# Mutating a minibinder against lipoprotein LpqN

The target is lipoprotein LpqN from an unclassified Agreia.

Target sequence: MTSRISYPGPQFPAPVALSLDLPEGWVGNPTSGTVLAAFKPGSSNEFTPNVVVTTSRFGADYRVESAVEAVQQSVNEIPDAVVLGSETLDIAGFPGFRIEFSFTDPRVGTLVQAVRVVVVANGGVSDLVTVTGSATATQAKTMWSEVQAVQQSLTASV

Starting binder: MPSEDEEEFERRARLAREQRRKKREFRRLLEIFEQEMERYEEERREEEEGEEDREEEEEEFVIFNVMLFDVIFELRLLIRILEQALRR

All structures and binding changes here are computational predictions, not experimental observations.

## Step 1: valine 66 to serine

The binder's Val66, in helix 2, rests against target Phe47 and Thr48 and is changed to serine. What follows is a large predicted enhancement of binding. This variant becomes the template, the best design so far, on which further mutations are made.

Serine keeps those contacts and hydrogen-bonds to the Thr48 backbone, while its own backbone bonds to target Asn50. A small hydroxyl probably suits this loop's exposed polar groups.

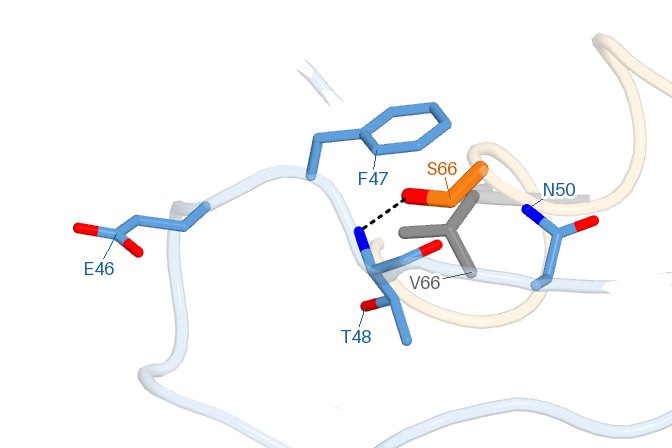
Valine 66 (gray) to serine (orange), with target Phe47, Thr48 and Asn50 in blue. Here and below, any dashes link polar atoms that lie close in one sampled model; the text follows the consensus of the predictions, so the two can differ.

## Step 2: alanine 85 to glutamate

Binder Ala85 has no lasting target contact. Mutating it to glutamate improves predicted binding, and the template takes it up. The longer side chain reaches target Phe58 and Tyr62, probably extending the interface.

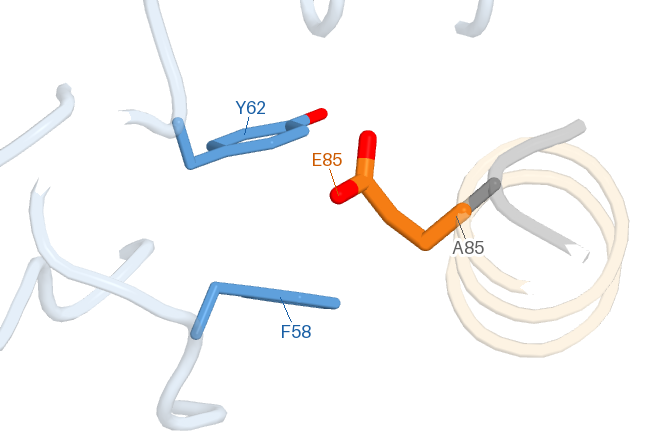
Alanine 85 to glutamate, beside target Phe58 and Tyr62.

## Step 3: methionine 67 to phenylalanine

Binder Met67 touches target Ala37 and Asn50. For the phenylalanine variant, we'd expect binding on par with the template, which stays unchanged. The ring also reaches target Asn29, Thr31, Ala38, Phe39 and Val52, but contacts lost at binder Asp70, Val71 and Glu85 may offset that.

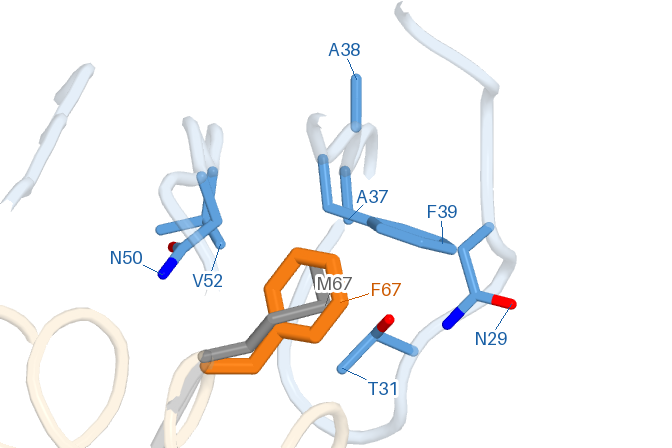
Methionine 67 to phenylalanine, near target Ala37, Phe39 and Asn50.

## Step 4: glutamate 25 to tyrosine, glutamate 41 to arginine, methionine 67 to phenylalanine

In the binder, Glu25 has no stable partner, Glu41 touches target Arg107, and Met67 meets target Ala37 and Asn50. With all three mutations, predicted binding goes up, and they enter the template.

Tyr25 stays unengaged, Phe67 spreads as before, and Arg41 lies along target residues 105 to 107, salt-bridging Asp105. Binder Tyr40 gains hydrogen bonds with target Glu46 and Arg107. Since Phe67 alone is neutral, Arg41 is a plausible contributor, though it is not isolated.

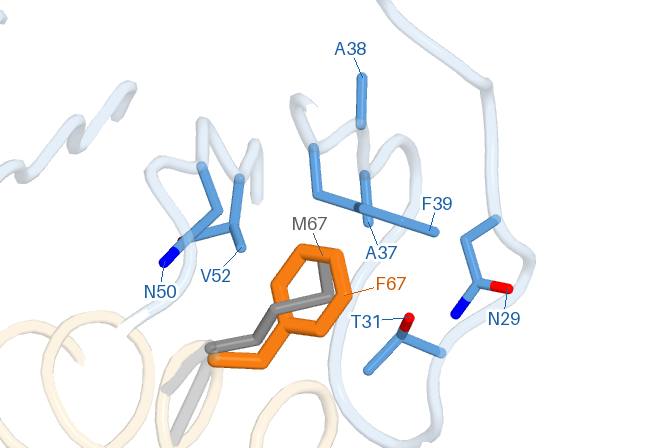
Methionine 67 to phenylalanine, among target Asn29, Thr31, Phe39 and Val52.

## Step 5: leucine 15 to isoleucine, aspartate 70 to serine, glutamate 74 to methionine

Binder Leu15 makes no regular contact, Asp70 hydrogen-bonds to target Gln113 and Ser134, and Glu74 to target Thr54 and Thr132. All three are changed, and the predicted result is impairment, so the template stands.

Ile15 remains uninvolved, Ser70 trades Gln113 for target Asn50, and Met74 merely touches Thr54. Lost polar bonds probably matter, but this step cannot apportion the blame.

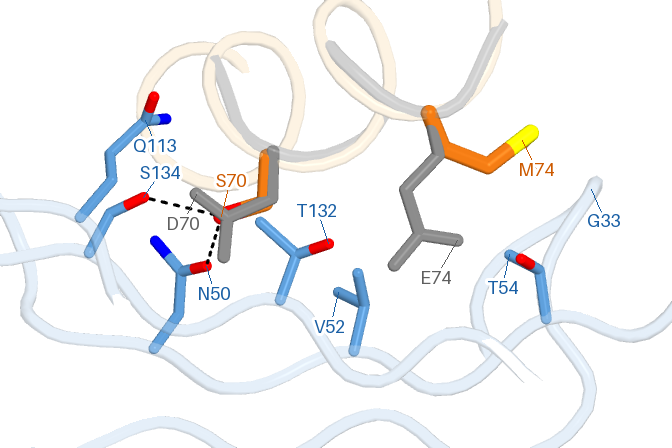
Aspartate 70 to serine and glutamate 74 to methionine, with target Thr54, Gln113 and Thr132.

## Step 6: aspartate 70 to serine

Besides bonding to target Gln113 and Ser134, binder Asp70 touches target Val52, Thr132 and Gly133. Serine alone weakens predicted binding and is dropped.

It gains a bond to target Asn50 but loses Gln113 and Gly133, and binder Tyr40 lets go of the target. A carboxylate seems to span this polar site better than a hydroxyl.

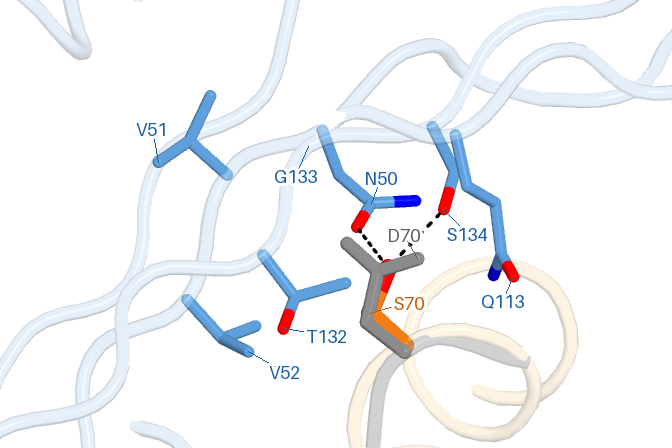
Aspartate 70 to serine, facing target Asn50, Gln113 and Ser134.

## Step 7: phenylalanine 69 to proline

Binder Phe69 nestles among target Phe47, Asp105, Val108 and Leu111. For the proline variant, we'd expect far weaker binding, so the template is kept.

Proline loses Asp105 and Val108, and binder Tyr40 disengages. Besides covering less surface, proline lacks a backbone amide hydrogen and probably strains the helix.

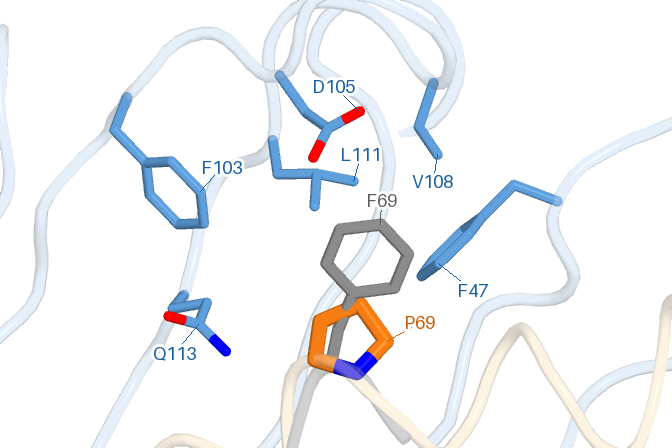
Phenylalanine 69 to proline, with target Phe47, Val108 and Leu111.

## Step 8: arginine 44 to isoleucine

Binder Arg44 has no persistent target partner. With isoleucine, predicted binding stays put, as does the template. Isoleucine finds no partner either, which likely explains the indifference.

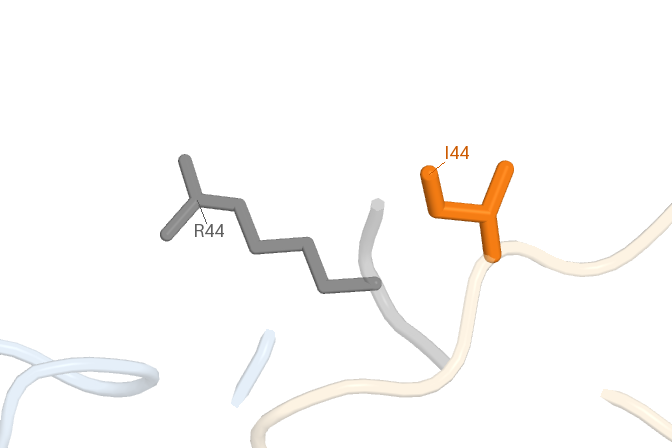
Arginine 44 to isoleucine, with the old binder overlaid on the new pose and no target residue near enough to draw.

## Step 9: serine 66 to alanine, phenylalanine 73 to tyrosine, glutamate 74 to aspartate

Binder Ser66 bonds to target Thr48, and Glu74 to target Thr54 and Thr132. Binder Phe73 sits among target Ser74, Val75, Ile78, Phe101 and Val115. Changing all three brings a large predicted impairment, and none is kept.

Ala66 loses the Thr48 bond. Tyr73 bonds to Ser74 but leaves Val75 and Ile78. Asp74 holds both threonine side chains but misses the Thr132 backbone. Any of these losses could contribute.

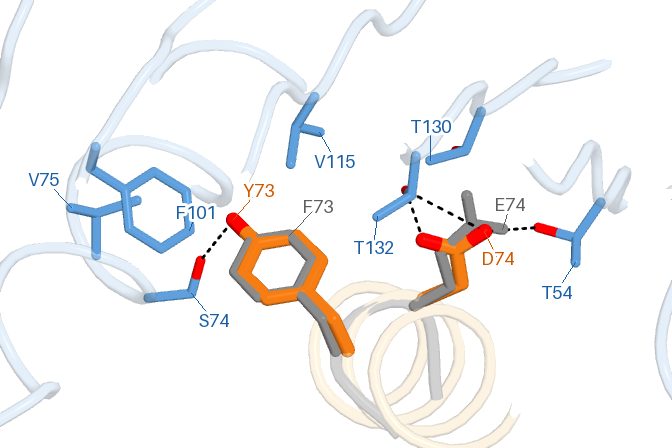
Phenylalanine 73 to tyrosine and glutamate 74 to aspartate, near target Thr54, Ser74, Phe101 and Thr132.

## Step 10: arginine 88 to valine

Arg88, at the binder's C terminus, has no consistent target contact. Valine weakens predicted binding and is discarded. It makes no lasting contact either, so the contacts do not explain this result.

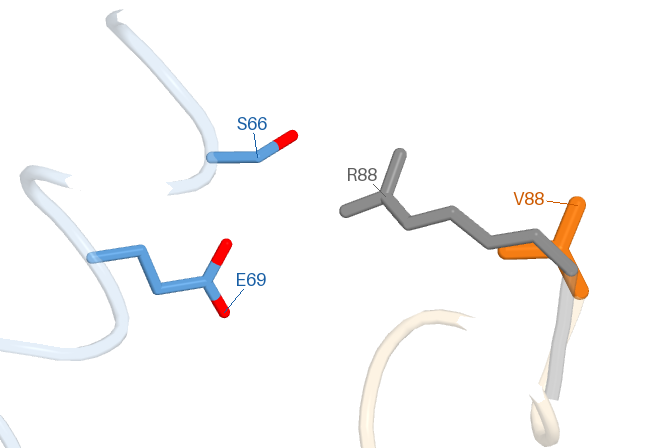
Arginine 88 to valine, with target Ser66 and Glu69.

## Step 11: glutamate 74 to serine

Binder Glu74 lies across target Thr54, Thr130 and Thr132, bonding to Thr54 and Thr132. For the serine variant, we'd expect much weaker binding than the template's, so glutamate stays.

Serine retains only a bond to Thr132, and binder Tyr40 detaches. Reach probably matters alongside polarity: the longer methionine in step 5 still touches Thr54, and that variant suffers less.

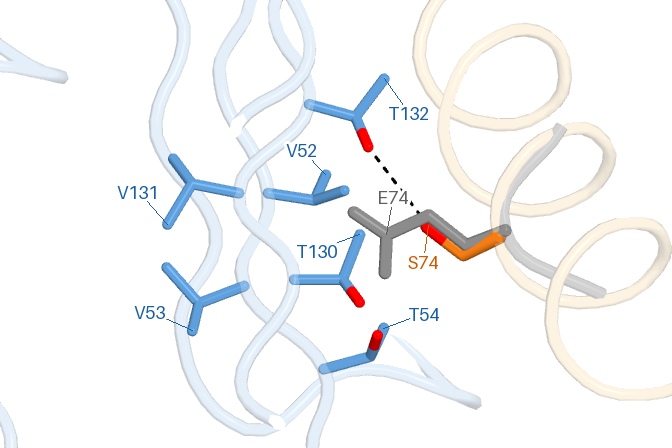
Glutamate 74 to serine, opposite target Thr54, Thr130 and Thr132.

## Step 12: phenylalanine 73 to methionine

Binder Phe73 fills the hollow lined by target Val75, Ile78, Phe101 and Val115. With methionine, predicted binding goes down sharply, and the template is unchanged.

Methionine loses Val75 and Ile78 and only grazes its other neighbours. A flexible chain apparently cannot fill the space as the flat ring does.

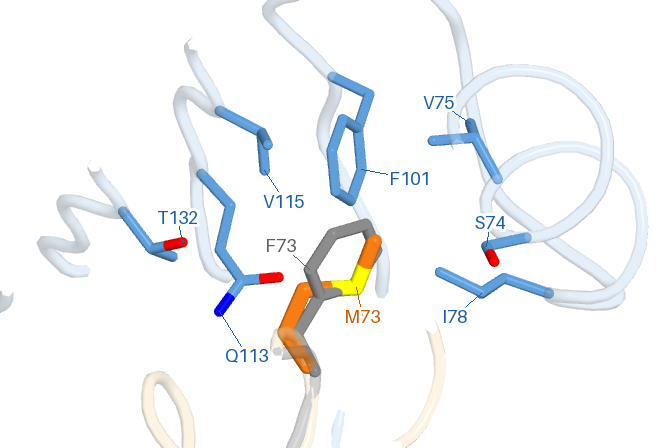
Phenylalanine 73 to methionine, among target Val75, Ile78, Phe101 and Val115.

## Step 13: phenylalanine 67 to alanine

Binder Phe67, which covers a broad patch around target Ala37, Phe39 and Val52, is changed to alanine. The predicted consequence is impairment, so the ring stays.

Alanine reaches only Phe39. Given that methionine and phenylalanine fare alike, this site seems to need nonpolar bulk more than aromaticity.

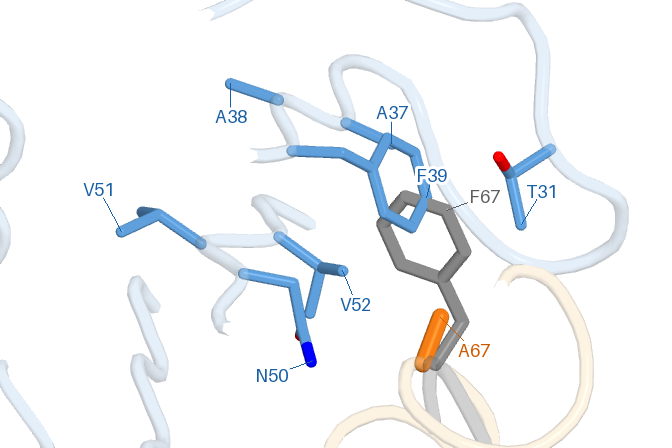
Phenylalanine 67 to alanine, over target Ala37, Phe39 and Val52.

## Step 14: arginine 80 to threonine

Binder Arg80 touches target Ala70 and Gln73, bonds to target Ser74 and salt-bridges target Glu77. Threonine weakens predicted binding and is not adopted. It preserves all of these except the salt bridge, suggesting that the charge pair matters.

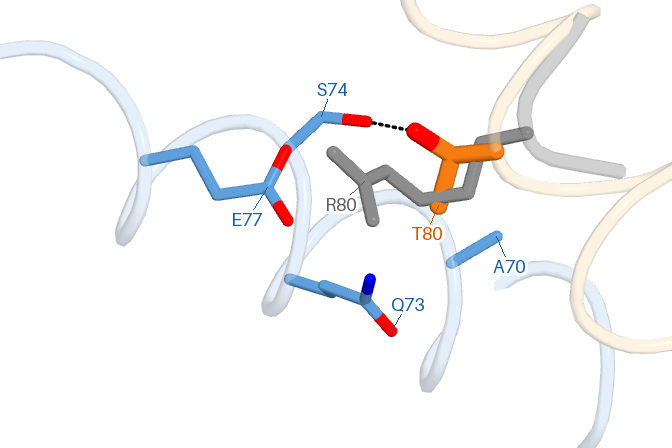
Arginine 80 to threonine, beside target Gln73, Ser74 and Glu77.

## Step 15: arginine 41 to glutamine, phenylalanine 67 to tyrosine, phenylalanine 69 to leucine

In the binder, Arg41 pairs with target Asp105, Phe67 covers the patch around target Phe39, and Phe69 meets target Phe47, Asp105, Val108 and Leu111. For the triple variant, we'd expect weaker binding, so the template holds.

Tyr67 keeps the same neighbours, but Gln41 loses the salt bridge and Leu69 retains only Leu111. These losses are the likelier causes, though neither is isolated.

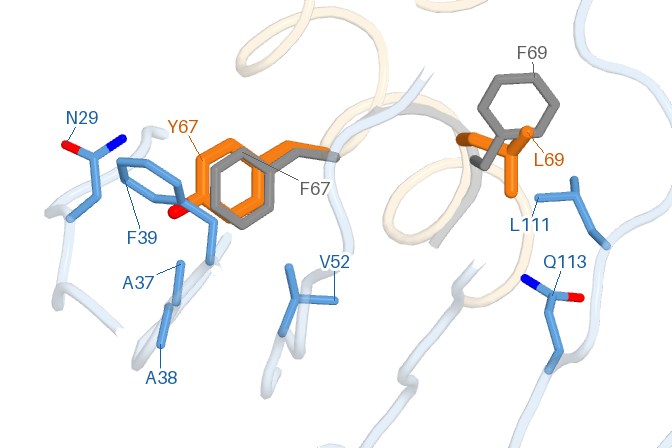
Phenylalanine 67 to tyrosine and phenylalanine 69 to leucine, with target Phe39, Val52 and Leu111.

## Step 16: arginine 44 to glutamate

Binder Arg44 still lacks a steady partner. With glutamate, predicted binding stays level, and the template keeps arginine. Glutamate is equally unengaged, so charge seems unimportant here.

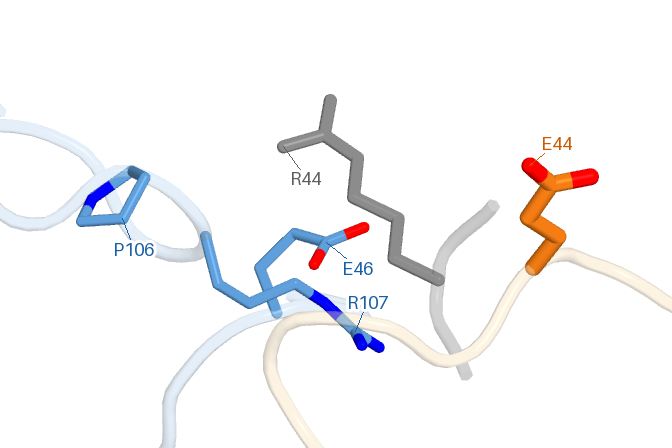
Arginine 44 to glutamate, near target Glu46, Pro106 and Arg107.

## The best design

The template from step 4 is the best overall: MPSEDEEEFERRARLAREQRRKKRYFRRLLEIFEQEMERYREERREEEEGEEDREEEEEEFVIFNSFLFDVIFELRLLIRILEQELRR

It carries Tyr25, Arg41, Ser66, Phe67 and Glu85. Its interface is confidently modelled, and its predicted binding is far stronger than the starting design's.

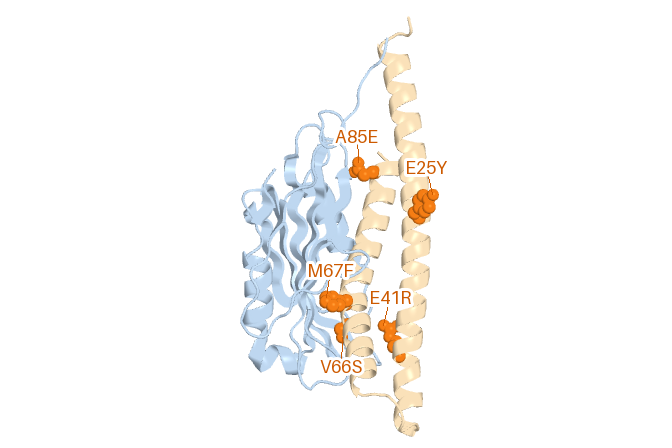
The whole complex, with the target pale blue, the binder pale orange and the mutated side chains as orange spheres.

## What LpqN wants from a binder

The predictions favor an interface carried mainly by binder helix 2. Its nonpolar anchors are phenylalanine at 73, phenylalanine at 69 and a bulky side chain at 67. Among them, the favored polar residues are serine at 66 for the target's Thr48 backbone, aspartate at 70 for target Gln113 and Ser134, and the long glutamate at 74 for the target's threonines.

At the edges, the predictions favor binder Arg80 opposite target Glu77, binder Glu85 against target Tyr62 and, less certainly, binder Arg41 opposite target Asp105. Binder position 44 tolerates quite different side chains.

They disfavor proline at binder position 69, methionine at 73, shortening 67, 70, 74 or 80 and, for unclear reasons, valine at 88. Most variants predicted to bind more weakly also lose contacts at binder Tyr40, so disturbing it may be worth avoiding, although its own contribution is untested.